The target is a bacterial SinR family protein: MLKSYMIGYDLNKSGKNYSGLTEKIKEISGTWWHHLDSTWIVKSEKSAVEIRDLLSPFIDADDELLVAGLSGDAAWKGFNSKGSEWIKKHL

The starting binder is a 119-residue nanobody: EVQLVESGGGLVQPGGSLTLSCAASGFSISTYTLAWYRQAPGKKRELVAGITGSGTPIYMDSVKGRFTISRDNAKNSVYLQMNSLRAEDTAVYYCAAIEFTYRGTYIYWGQGTLVTVSS

A model of the two together, with the target as the first chain:
């Protein structure tokens, strides 16, 4: 059963490992939305704890990470048509 | 006292194999995500492989198919089997245990073990 999650992070070190982290987010997701700098919306069968654990080796101890389940109630402003259509389809 | 102690590093020829071990003391690894990182001279420390508390392994592309991470919760240890070693695998290898608390993330680091791949 695919669940909807928001994944948010704050990477405090200037030598950020964006490619490793972002590739892992894509790998664990059935489909994803990434139209904010540090915020993703994903569909996954994994639990929030499981997602956090899989992503944690790609970030440093002083970085922040949130994985939160979404109810599907959403409103937005300013995304292009592709970003907007994804939200309509998947949330 | 919380400790991670690596062992098994050494000098090996290209194409050879080594098994790294990491023994934890002062805490149980059973719920931790465990990982091996490495740092070559003049380079940043990089993730090599990880394994979640549930046993799901994580491998970087550079080591997939050559390295295997495993954990033994009864022995409070994590292992990295390294096969088909190459010169670019030369580095100090660090064991890490990642703990999530209400205060944030703590990473426990070992002291490192040197792996040299050279003729």
């Amino acid at each position: 059963m695919l669940k909807s999650y928001m994944i948010g992070y704050d990477l405090n070190k200037s030598g950020k490992n964006y490619s490793g982290l972002t590739e892992k987010i894509k790998e664990i997701s059935g489909t994803w939305w990434h139209h904010l700098d540090s915020t993703w919306i994903v569909k996954s069968e994994k639990s929030a704890v499981e997602i956090r654990d899989l992503l944690s080796p790609f970030i440093d101890a002083d970085d922040e990470l949130l994985v939160a389940g979404l109810s599907g109630d959403a409103a937005w402003k300013g995304f292009n048509s592709k970003g907007s259509e994804w939200i309509k389809k998947h949330l | 006292e919380v400790q991670l102690v690596e062992s098994g590093g050494g000098l090996v020829q290209p194409g050879g194999s080594l098994t790294l071990s990491c023994a934890a003391s002062g805490f149980s690894i059973s719920t931790y995500t465990l990982a091996w990182y490495r740092q070559a001279p003049g380079k940043k420390r990089e993730l090599v492989a990880g394994i979640t508390g549930s046993g799901t392994p994580i491998y970087m592309d550079s080591v997939k198919g050559r390295f295997t991470i495993s954990r033994d919760n009864a022995k409070n240890s994590v292992y990295l089997q390294m096969n088909s070693l190459r010169a670019e695998d030369t580095a100090v290898y660090y064991c890490a245990a990642i703990e999530f608390t209400y205060r944030g993330t703590y990473i426990y680091w070992g002291q490192g073990t040197l792996v040299t791949v050279s003729s």

The site is mostly helical, comprising target K24, R52, D53, L54, S56, P57 and F58, and runs into a loop at I59 to A61. Target L54, P57 and F58 form a hydrophobic patch, which the binder covers with CDR2, T33 of CDR1, and framework residues L47 and M60. Binder Y37 hydrogen-bonds to the backbone of target P57, while CDR3 lies against target R52, S56 and A61.

Numbering is sequential along each chain rather than by an antibody scheme, and every change is in the binder. The structures are computed models, and each outcome is a prediction drawn from them, with nothing measured.

The first variant pairs T52→S with I58→N in CDR2. T52 touches target D53 and L54, and I58 sits against target K24, L54, P57 and F58. Predicted affinity falls sharply, and the starting design remains the incumbent. No reliable pose emerges. Stripping nonpolar surface from over the patch is a likely cause, though the two changes cannot be separated.

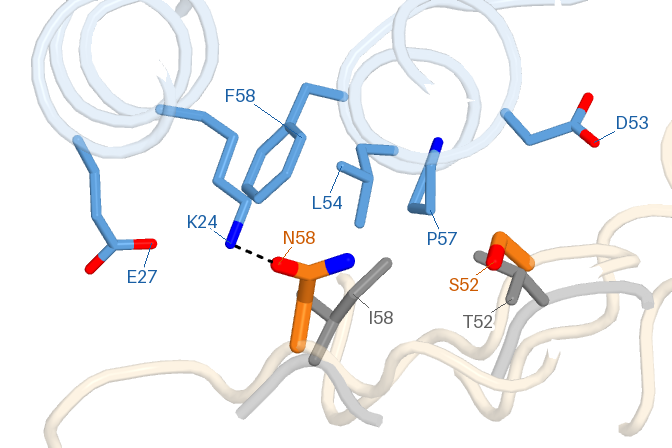
T52→S and I58→N near target D53, L54, P57 and F58, with old side chains gray, new ones orange and target residues blue. In every panel, a dashed line is a polar contact in that particular model; the text counts only contacts that most of the models share.

I58→V shortens that same isoleucine, while R103→D reverses a CDR3 charge with no steady target contact. The pair comes out behind in the prediction, with its placement uncertain. Valine may cover the patch less well, or the new aspartate may be unwelcome near a site with acidic residues.

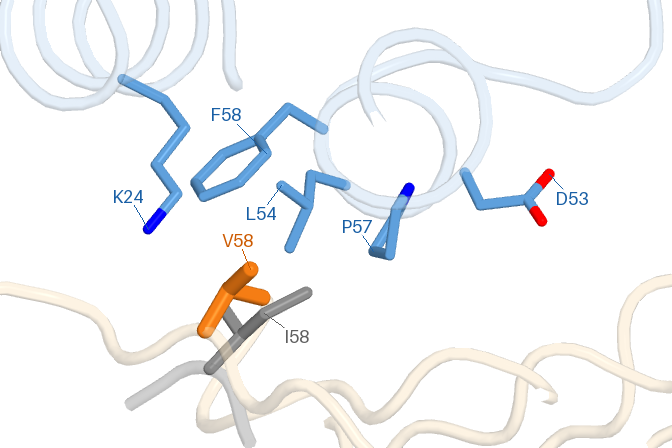
I58→V beside target K24, L54, P57 and F58.

S28→T alters a CDR1 residue that does not consistently reach the target. Predicted binding is essentially unchanged, so serine stays. Threonine finds no partner either.

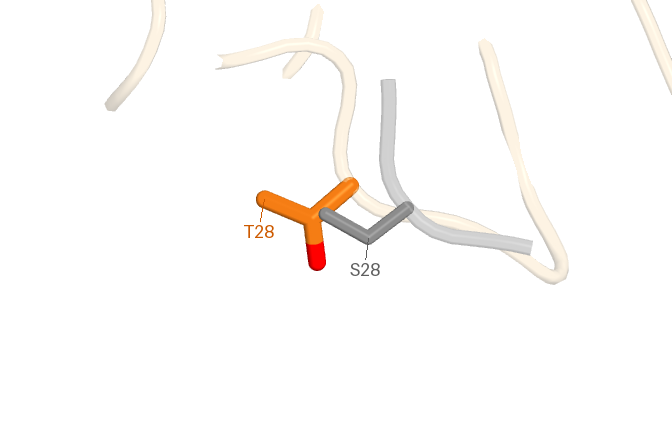
S28→T, with no target residue close enough to draw.

In CDR3, I107→Y replaces a side chain that touches only target A61. This is predicted to strengthen binding, and the variant becomes the incumbent. Tyrosine rests against target D60 and A61 and hydrogen-bonds to the backbone of target S56 and I59. Either the broader packing or those bonds could account for the gain.

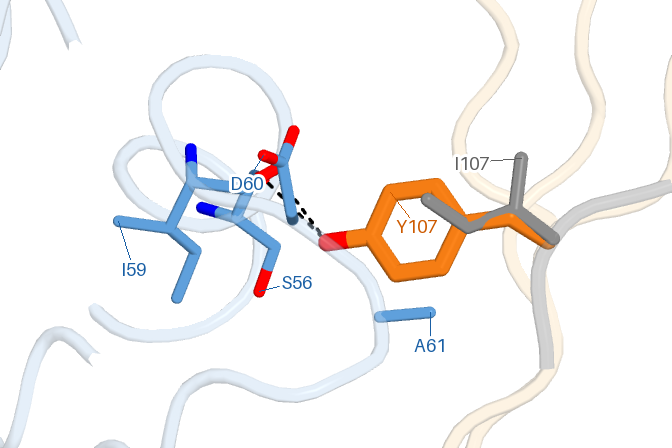
I107→Y with target S56, I59, D60 and A61.

F100→W enlarges a CDR3 ring that now lies against target R52, D53 and S56. Predicted affinity falls. Tryptophan keeps R52 and S56, loses D53, and reaches target I59 and L65. It touches more residues, but its larger ring probably fits less comfortably.

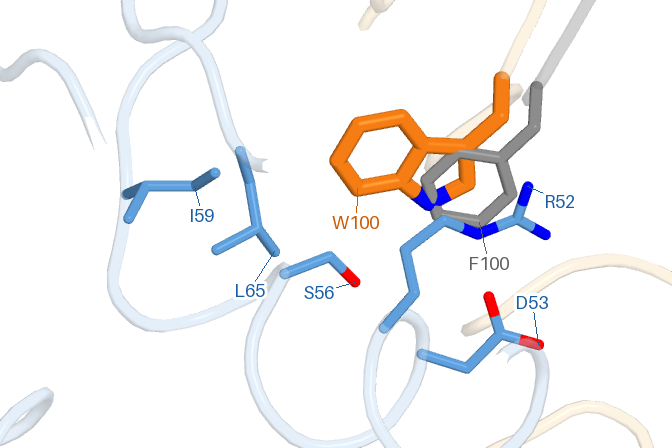
F100→W among target R52, D53, S56, I59 and L65.

I58→H puts an imidazole where isoleucine meets target K24 and the hydrophobic patch. The variant comes out far behind in the prediction, without a dependable pose. As a single change, it gives cleaner evidence that polarity is poorly tolerated here, presumably because the patch offers little to replace the water histidine would shed.

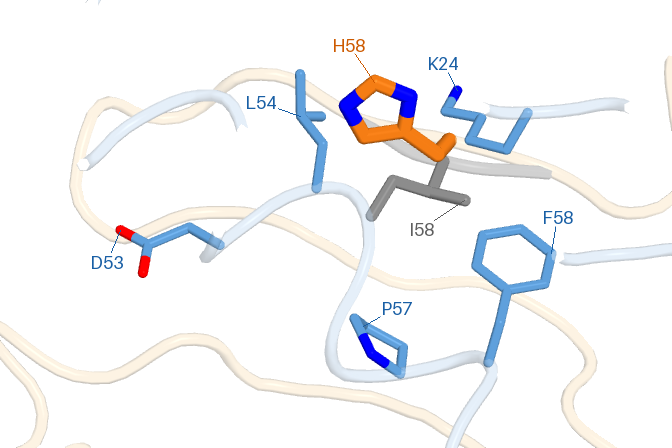
I58→H laid onto the earlier design's pose, near target K24, L54, P57 and F58.

T33→W changes the small CDR1 residue resting on target P57. It is predicted to weaken binding greatly. The complex cannot be modelled with confidence, and a reasonable guess is that an indole has no room so close to the helix.

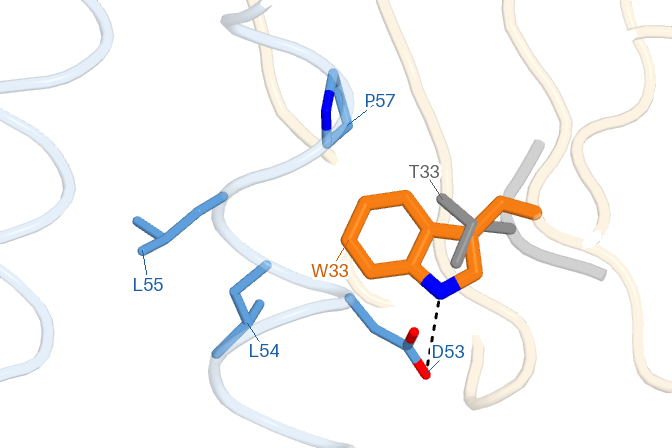
T33→W next to target D53, L54, L55 and P57.

F100→D swaps the ring against target R52, D53 and S56 for a short carboxylate. Predicted affinity drops steeply, and no convincing pose is found. Pairing with R52 might look attractive, but aspartate gives up the ring's surface and may be repelled by target D53.

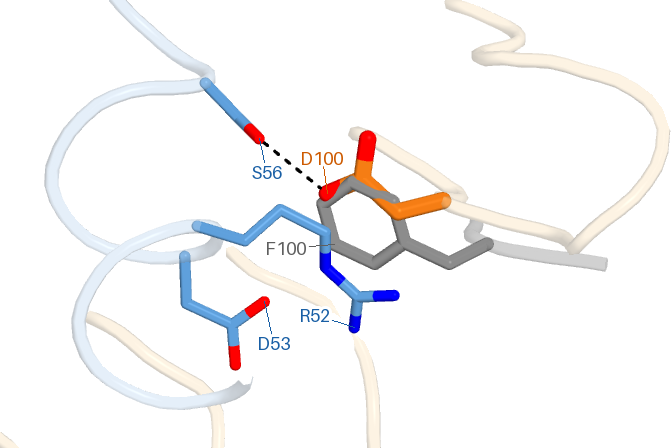
F100→D beside target R52, D53 and S56.

One position earlier, E99→V replaces a glutamate with no lasting target contact. Predicted affinity rises, and V99 is carried forward. Valine makes no steady contact either, and binder F100 loses its touch on target S56, so the contacts do not explain the gain.

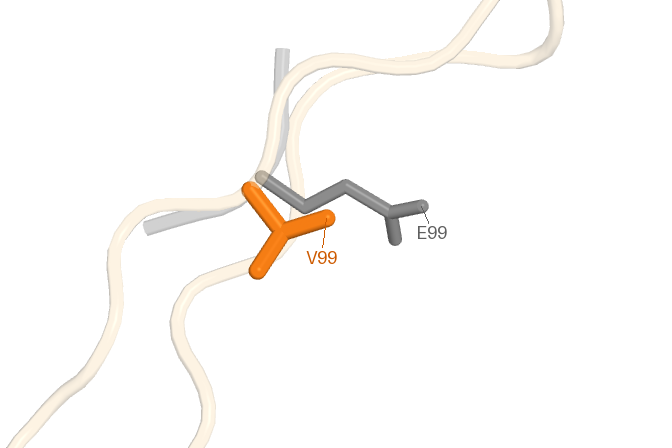
E99→V, with no target residue within drawing range.

Y32→A and T33→V come together in CDR1, where Y32 has no regular partner and T33 touches target P57. The variant comes out far ahead in the prediction and takes over as incumbent. A32 stays off the target, V33 meets both D53 and P57, and the backbone of binder G53 gains a hydrogen bond to target D53. Meanwhile, binder I98 leaves P57 and Y107 loses both its bonds to the target backbone. The binder may be settling closer on the CDR2 side, but neither change can be credited alone.

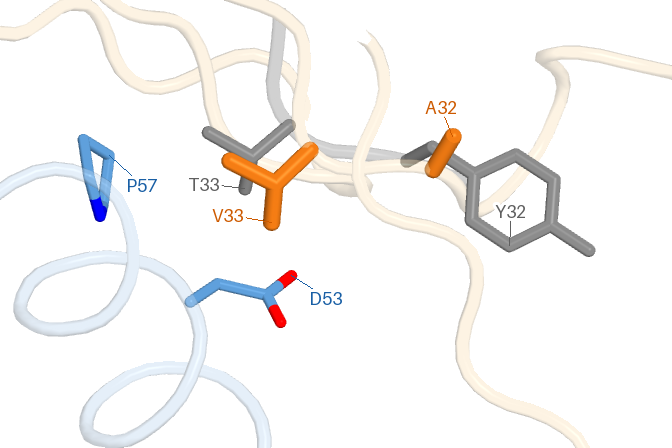
Y32→A and T33→V with target D53 and P57.

V33→A trims the residue on target D53 and P57, and I58→L reshapes the one on target K24, L54, P57 and F58. Together they are predicted to weaken binding. Both positions lose P57. Binder Y37 now presses against that proline, binder K44 bonds to the backbone of target G15, and binder K64 forms a salt bridge with target E27, but these additions apparently do not compensate.

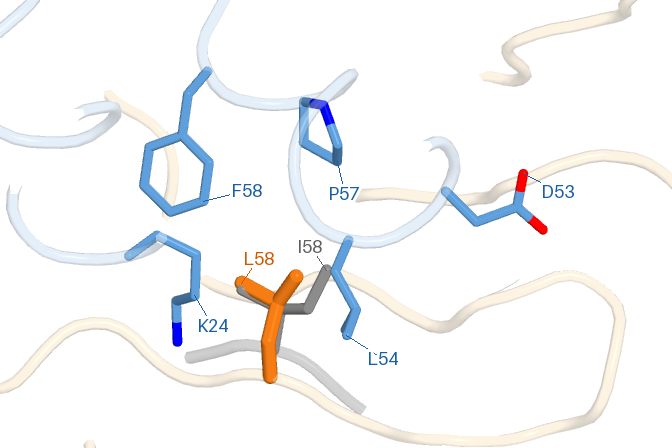
I58→L near target K24, L54, P57 and F58.

F100→K introduces a positive charge where the ring's remaining partner is target R52. The prediction puts this variant far behind and yields no trustworthy pose. Lost ring packing and repulsion from the arginine are both plausible causes.

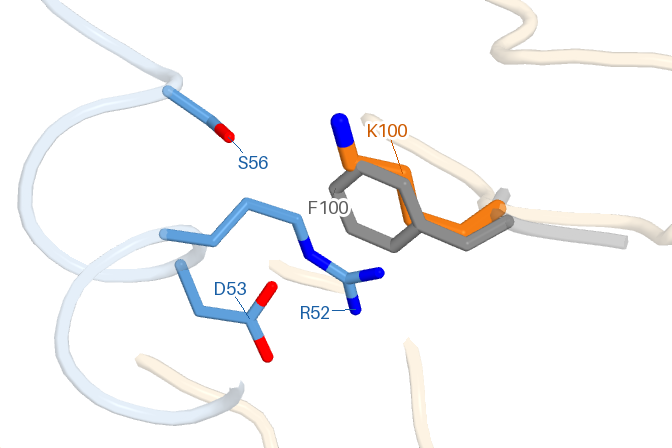
F100→K alongside target R52, D53 and S56.

T52→R replaces a threonine that, in the incumbent, hydrogen-bonds to target E50 and nestles against E50, D53 and L54. Predicted affinity falls a long way. Arginine gains a salt bridge to D53, but the threonine's bond disappears, as do those from binder S54 and T56 to E50 and from binder G53 to D53. The long side chain seems to disrupt a network worth more than one ion pair.

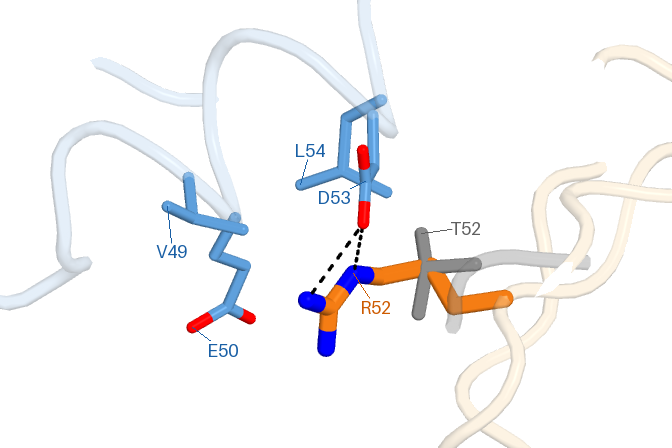
T52→R with target V49, E50, D53 and L54.

Y107→F removes the hydroxyl from the ring lying on target D60 and A61. Predicted binding holds level, and tyrosine is retained. Phenylalanine keeps both contacts, suggesting that the ring does the useful work in this background.

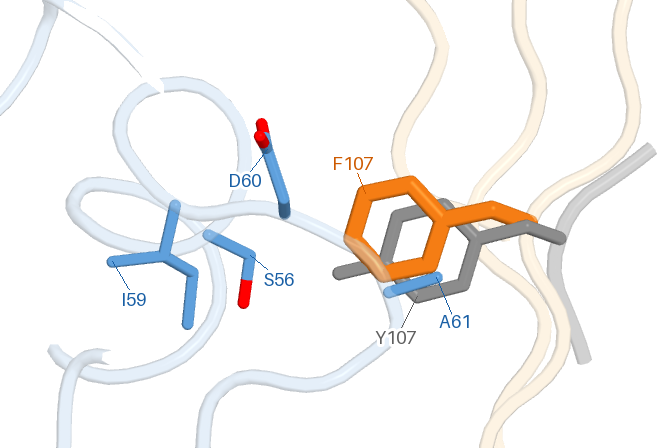
Y107→F by target S56, I59, D60 and A61.

F100→L puts a branched aliphatic side chain in place of the ring on target R52. A large loss of affinity is predicted. Leucine still touches R52, and binder Y107 regains its two backbone bonds, but binder T52 and G53 lose theirs to target E50 and D53. Hydrophobicity alone seems insufficient, and the flat ring may help set how the whole binder sits.

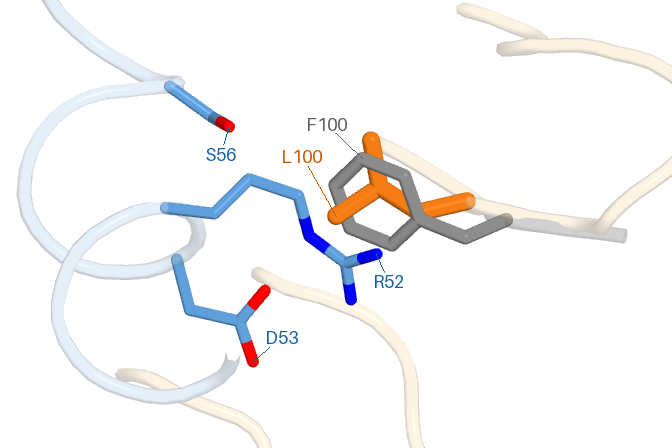
F100→L near target R52, D53 and S56.

I58→F brings an aromatic ring to the position covering target K24, L54, P57 and F58. The prediction is about even, so isoleucine stays. Phenylalanine preserves all four contacts, and additions elsewhere, including a salt bridge from binder K64 to target E27, bring no net benefit. There appears to be room for a larger nonpolar group.

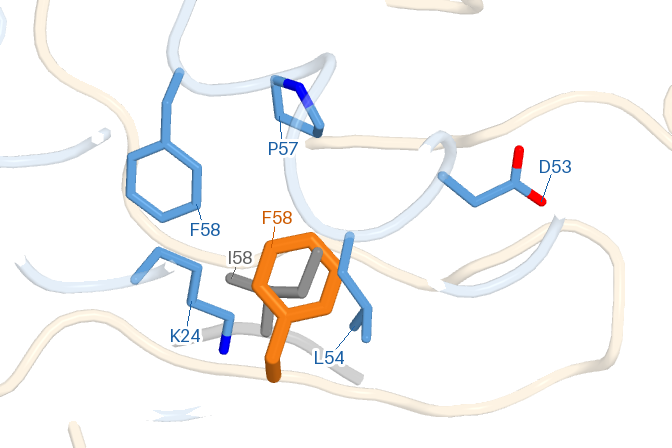
I58→F against target K24, L54, P57 and F58.

I29→V shortens a CDR1 residue with no persistent target contact. Predicted affinity hardly moves, and the incumbent stands. Valine likewise stays out of the interface.

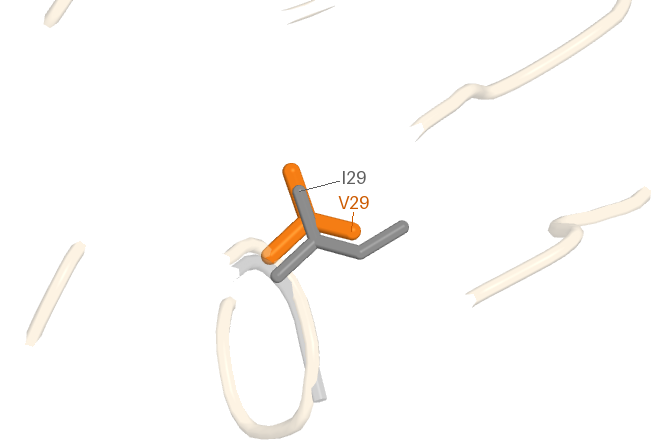
I29→V, with no target residue near enough to show.

The best design overall carries Y32→A, T33→V, E99→V and I107→Y, and is predicted to bind far more strongly than the start: EVQLVESGGGLVQPGGSLTLSCAASGFSISTAVLAWYRQAPGKKRELVAGITGSGTPIYMDSVKGRFTISRDNAKNSVYLQMNSLRAEDTAVYYCAAIVFTYRGTYYYWGQGTLVTVSS

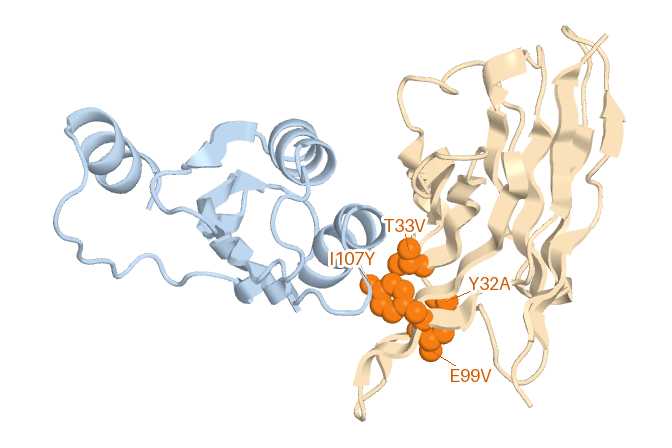
The final complex, with the target pale blue, the binder pale orange, and side chains that differ from the start as orange spheres.

For this target, the predictions favor nonpolar cover over L54, P57 and F58. Binder position 58 supplies it about equally well with isoleucine or phenylalanine, alongside a compact valine at 33, framework L47 and M60, and the hydrogen bond from Y37. Beside the patch, they favor small CDR2 residues, with T52, S54 and T56 bonding to target E50 and the G53 backbone to target D53. In CDR3, phenylalanine is the best residue tried at 100 against target R52, and either tyrosine or phenylalanine at 107 suits target D60 and A61. Binder V99 helps for reasons the contacts do not reveal, and A32 is supported only together with V33.

The predictions argue against polar side chains at binder position 58, great bulk at 33 or 52, changes that pull 33 and 58 off target P57, and charged, aliphatic or oversized replacements at 100. Extra contacts or a new salt bridge are no guarantee of higher predicted affinity when they cost packing on the patch or the CDR2 hydrogen bonds.